Tuning a Minibinder Against an HNH Domain Protein

The target is an HNH domain-containing protein, and the sequence used here may be just one domain of it: MLGGASQPLDVGRTRRYFTKTQRLALARLQGGCTADGCDWPPSMCHAHHRTPWHAGGKTDLDQGYLLCPRHHARAHDPAYETTYHHHRITFARTRPMRT

The binder is a helical miniprotein of 80 residues, which starts as: SRILEEILRAVEEAESIEEAREKVSKIVREHLPEEEAREVIMFLKSAKENVMENLEDEDEEQRLKQFKRLVKYYMKEFLQ

The site on the target comprises the loop residues D39, W40, P41, S43, M44, C45 and D77, the strand residue H46, and the helical residues R23, P69, R70, H72 and A73. The binder faces it with helices 3 and 4. All structures and binding changes described here are computed predictions, not laboratory measurements. Each mutant is made from, and compared with, the best design so far, called the parent.

The first mutation is A47Y, in binder helix 3, where the alanine only grazes target P69. According to the model, A47Y likely diminishes binding. The mutant has no reliable docked position, perhaps because a tyrosine ring needs more room than there is beside the proline.

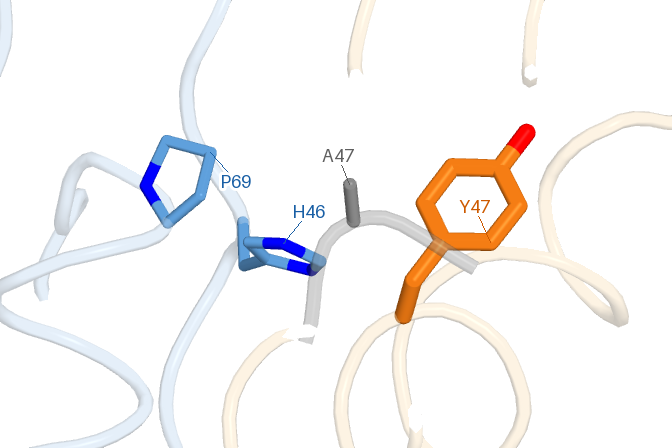
A47Y is shown with target H46 and P69, the old side chain in gray, the new one in orange and the target residues in blue. The close-ups each come from a single predicted structure, whose polar contacts are dashed; the text counts only contacts that most of the models share.

One turn earlier in the helix, binder F43 rests against target W40, P69 and R70. With F43D, the binder is predicted to hold the target less firmly. The model cannot place this mutant with confidence. Aspartate might in principle pair with R70, but it probably cannot replace the broad nonpolar face that phenylalanine offers to tryptophan and proline.

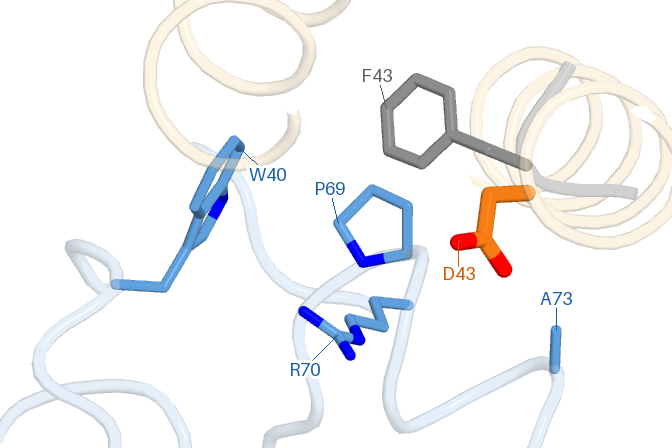
F43D is shown with target W40, P69, R70 and A73.

F43L exchanges the same ring, with its contacts to target W40, P69 and R70, for a branched hydrocarbon. In the prediction, it seems to hurt binding. Again the docking is uncertain. Leucine is nonpolar too, so the size or flatness of the ring appears to matter as well.

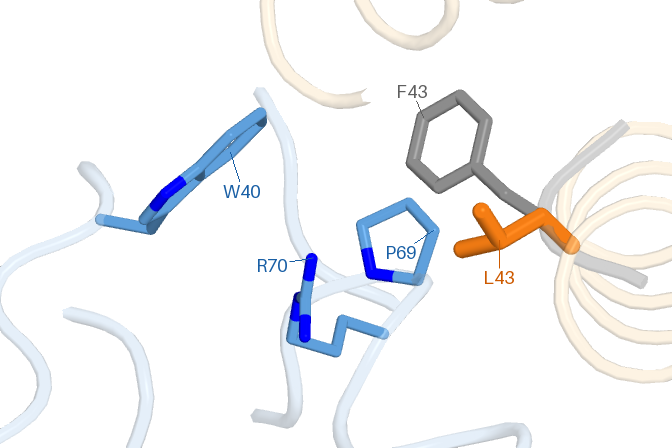
F43L is shown with target W40, P69 and R70.

In helix 4, binder Y73 lies against target W40 and M44, and Y73F removes its hydroxyl group. When this mutation is introduced into the parent, predicted binding is essentially unchanged. Phenylalanine keeps both contacts, which suggests that the hydroxyl adds little. The parent stays, as it does whenever a mutant merely matches it.

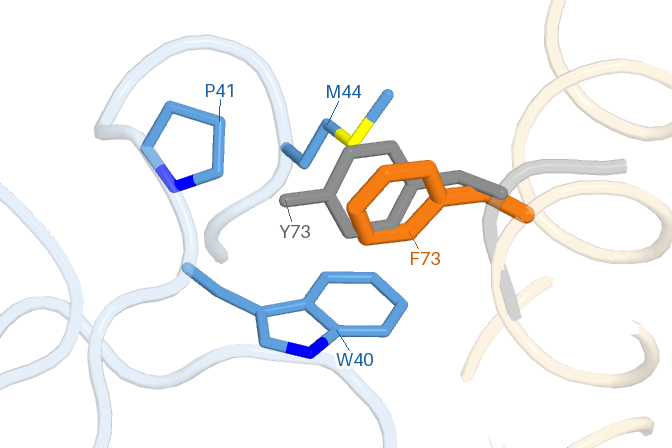
Y73F is shown with target W40, P41 and M44.

Y73D puts a short acid in place of the ring that touches target W40 and M44. Relative to the parent, the modelled mutant probably binds about the same. The aspartate still meets W40 but loses M44, while binder E39 gains a salt bridge to target R74. Either the ring is dispensable or the new bridge offsets its loss.

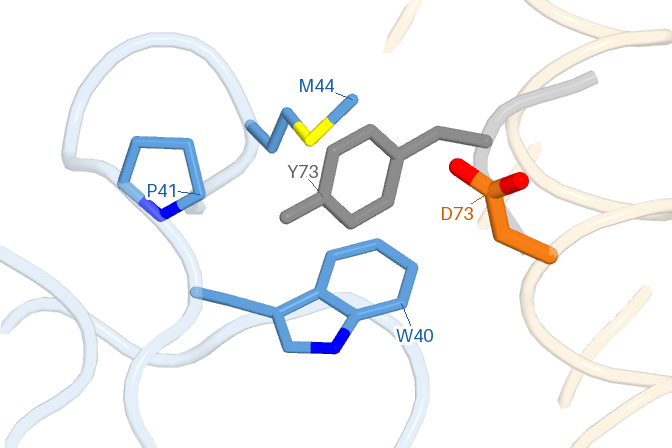
Y73D is shown with target W40, P41 and M44.

Also in helix 4, binder L70 sits against target M44 and P69, and L70Y enlarges it. The model indicates that this mutation likely weakens binding. No dependable complex emerges, and a plausible reason is that the long, rigid tyrosine crowds a space that accommodates leucine.

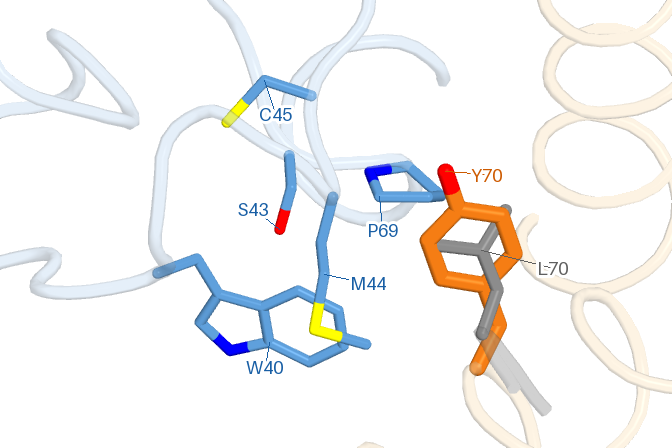
L70Y is shown with target W40, S43, M44, C45 and P69.

L70V shortens the same leucine between target M44 and P69. With valine there, the binder is expected to hold the target just as firmly. Valine keeps M44 but no longer reaches P69, and binder F43 loses its contact with target R70. The position seems to tolerate a little less bulk more readily than extra bulk.

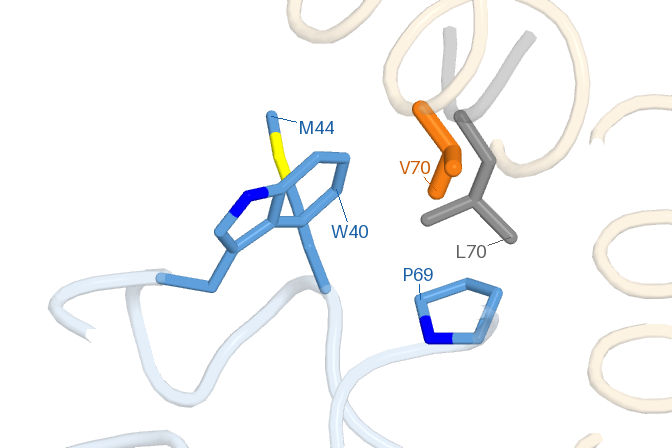
L70V is shown with target W40, M44 and P69.

F43N places a neutral amide where the binder's phenylalanine meets target W40, P69 and R70. The calculation suggests that it hurts binding, and it yields no trustworthy arrangement of the two chains. Acidic, aliphatic and neutral polar replacements all fall short, so their shared lack of an aromatic ring is the simplest explanation.

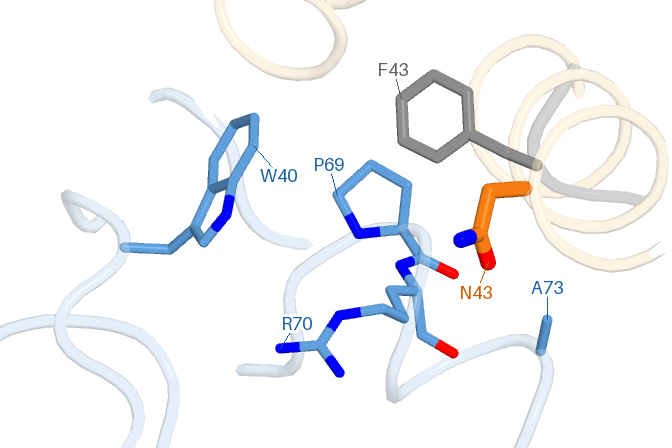
F43N is shown with target W40, P69, R70 and A73.

E49R reverses the charge of a binder residue in helix 3 that just brushes target H72. When it enters the parent, computed binding is left much as it was. Arginine settles against H72, but the added contact evidently counts for little, and the mutation is not kept.

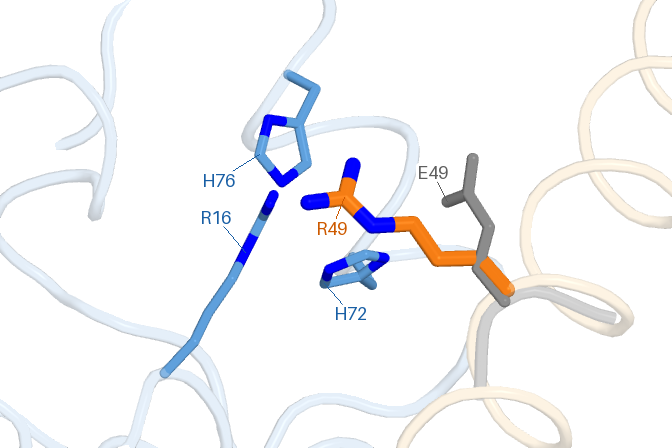
E49R is shown with target R16, H72 and H76.

Binder E39, in helix 3, forms a salt bridge with target R70, and E39D shortens it by one methylene group. Compared with the parent, this mutant probably binds better, by the model's estimate. Yet the aspartate makes no lasting contact with the target, so the contacts do not explain the gain. A salt bridge seen in a model is not necessarily worth preserving. The E39D mutant becomes the parent.

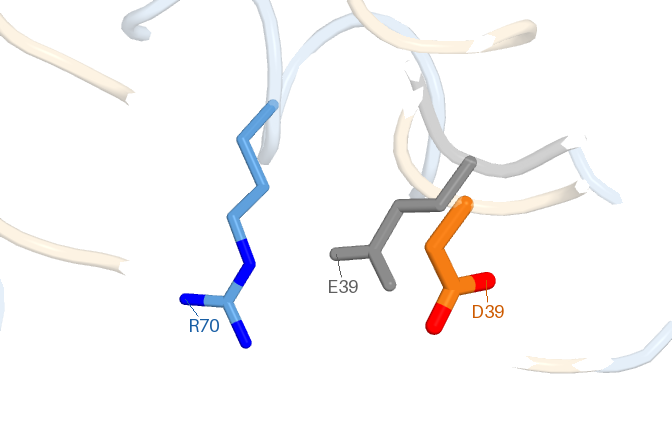
E39D is shown with target R70.

Next comes N50F, in helix 3. In the starting design, binder N50 hydrogen-bonds to the backbone of target C45 and leans on H46, but in the current parent it only skims M44, C45, H46 and P69. From what the model says, N50F likely enhances binding greatly. The ring packs against target M44, C45 and H46. Binder S46 also gains a hydrogen bond to target H46, while binder N54 loses one to the C45 backbone. Phenylalanine probably covers a patch that asparagine left loosely filled, burying sulfur-containing and aromatic side chains that make good partners for a ring. N50F is carried forward with E39D.

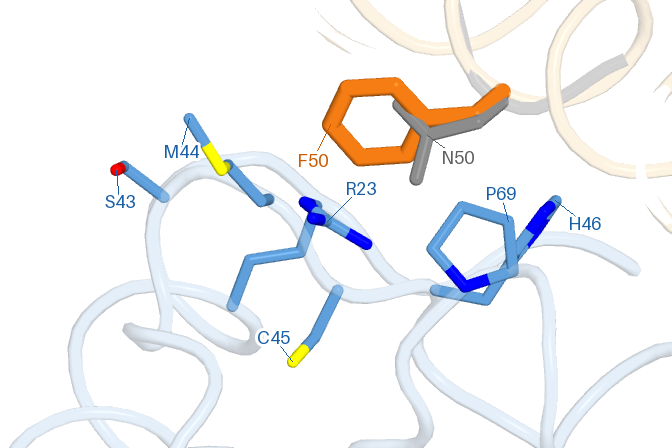
N50F is shown with target R23, S43, M44, C45, H46 and P69.

F50I replaces that ring, now seated on target M44, C45 and H46, with isoleucine. With this mutation, the binder is predicted to hold the target far less firmly, and its placement becomes uncertain. Isoleucine is nonpolar, but it is shorter and branches near the backbone, so it presumably cannot spread across the same surface.

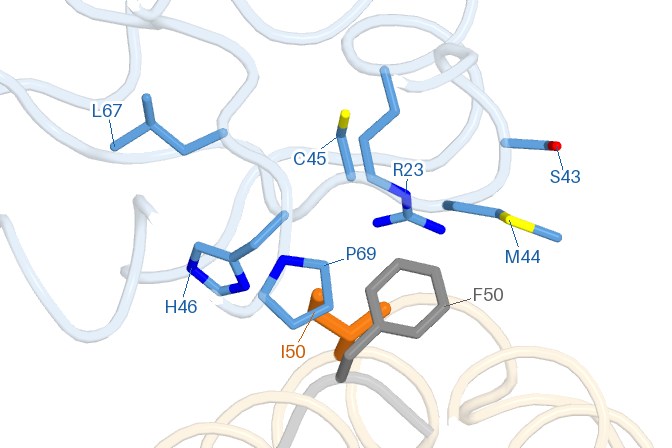
F50I is shown with target R23, S43, M44, C45, H46, L67 and P69.

In the current parent, binder R38 in helix 3 forms a salt bridge with target D77. R38K keeps the positive charge but changes the group that carries it. In the model, this seems to hurt binding severely. Lysine finds no steady partner on the target. Arginine reaches farther and can offer a carboxylate paired hydrogen bonds, which may be why charge alone is not enough.

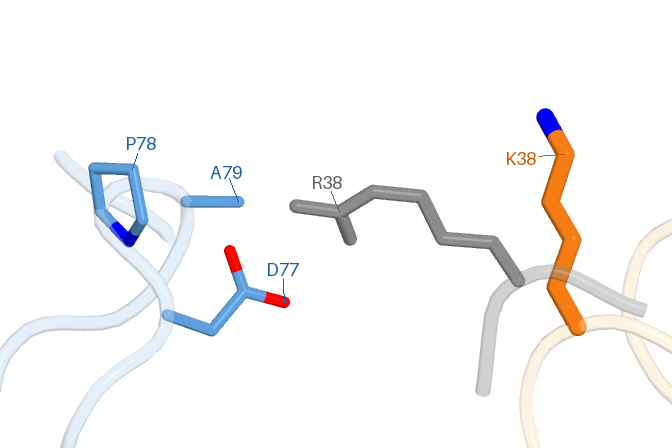
R38K is shown with target D77, P78 and A79.

R38D turns the binder's side of that bridge to target D77 into an acid. When it is introduced into the parent, predicted binding is greatly weakened. The aspartate has no stable target contact, and new packing between binder M42 and target A73 does not compensate. Repulsion may contribute, but lysine also fares badly, so loss of the arginine bridge is the likelier common cause.

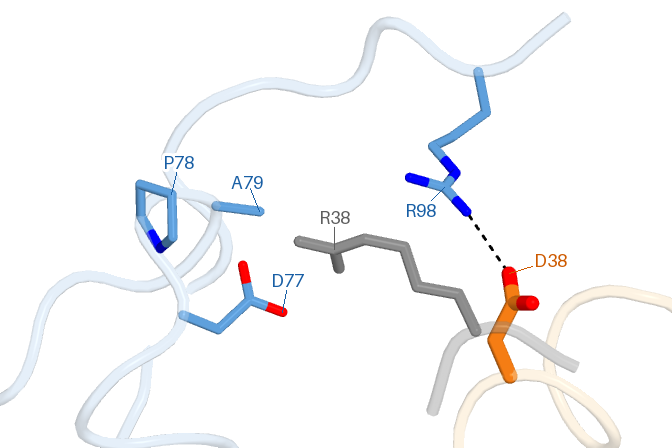
R38D is shown with target D77, P78, A79 and R98.

F43L is now made in the parent carrying E39D and N50F, where binder F43 still lies on target W40, P69 and R70. Relative to this parent, the mutant is expected to bind far worse, and it has no convincing docked position. The ring at binder position 50 apparently cannot stand in for the one at 43.

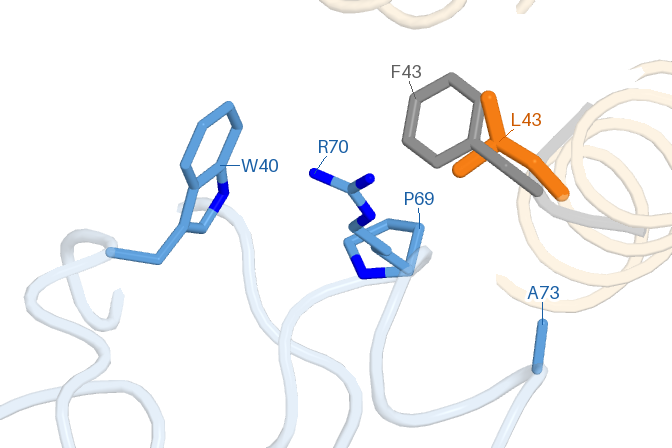
F43L in this parent is shown with target W40, P69, R70 and A73.

F50A trims the binder side chain on target M44, C45 and H46 to a methyl group. The model suggests that it diminishes binding sharply, and again the complex is poorly defined. Asparagine, isoleucine and alanine all trail phenylalanine here, consistent with a patch that rewards a large, flat side chain.

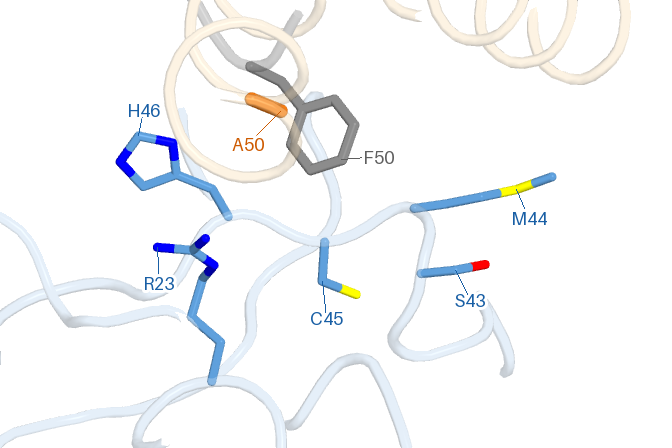
F50A is shown with target R23, S43, M44, C45 and H46.

Y73R puts a long basic side chain in place of the binder tyrosine on target W40 and M44. With Y73R, the binder is predicted to hold the target more firmly. Arginine gives up M44, keeps W40 and forms a salt bridge with target D39. The phenylalanine and aspartate tried in an earlier parent make no such bridge, so reaching this acid while staying on the tryptophan is the likely advantage. The mutation is kept.

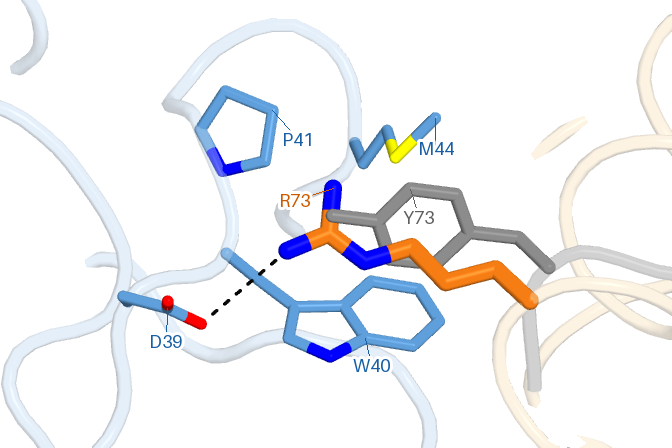
Y73R is shown with target D39, W40, P41 and M44.

The best design thus carries E39D, N50F and Y73R. It has a confidently modelled interface and is predicted to bind far better than the starting design: SRILEEILRAVEEAESIEEAREKVSKIVREHLPEEEARDVIMFLKSAKEFVMENLEDEDEEQRLKQFKRLVKRYMKEFLQ

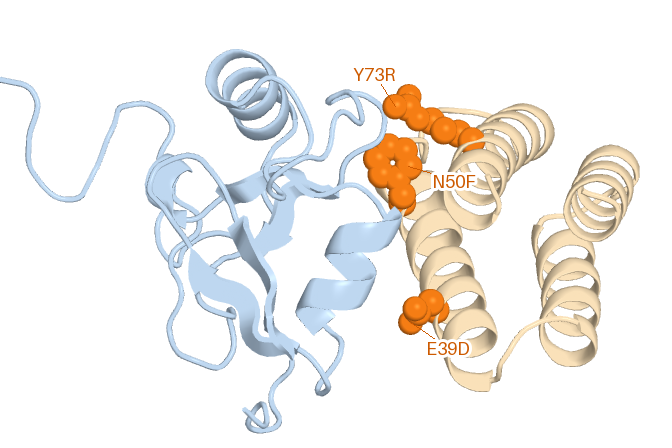
The final complex is shown with the target in pale blue, the binder in pale orange and the side chains that differ from the start as orange spheres.

Against this target, the predictions favor aromatic rings on helix 3, with binder F43 on target W40, P69 and R70, and binder F50 on target M44, C45 and H46. They also favor arginines that reach the target's loop acids, binder R38 to target D77 and binder R73 to target D39. Between the rings, binder S46 hydrogen-bonds to target H46, H72 and the P69 backbone, although no mutant tests its importance. Binder position 47 suits alanine, position 70 leucine or valine, and position 39 aspartate over glutamate, while position 49 accepts either charge. The predictions argue against tyrosine at binder positions 47 and 70, smaller nonaromatic side chains at 43 and 50, and lysine or aspartate at 38.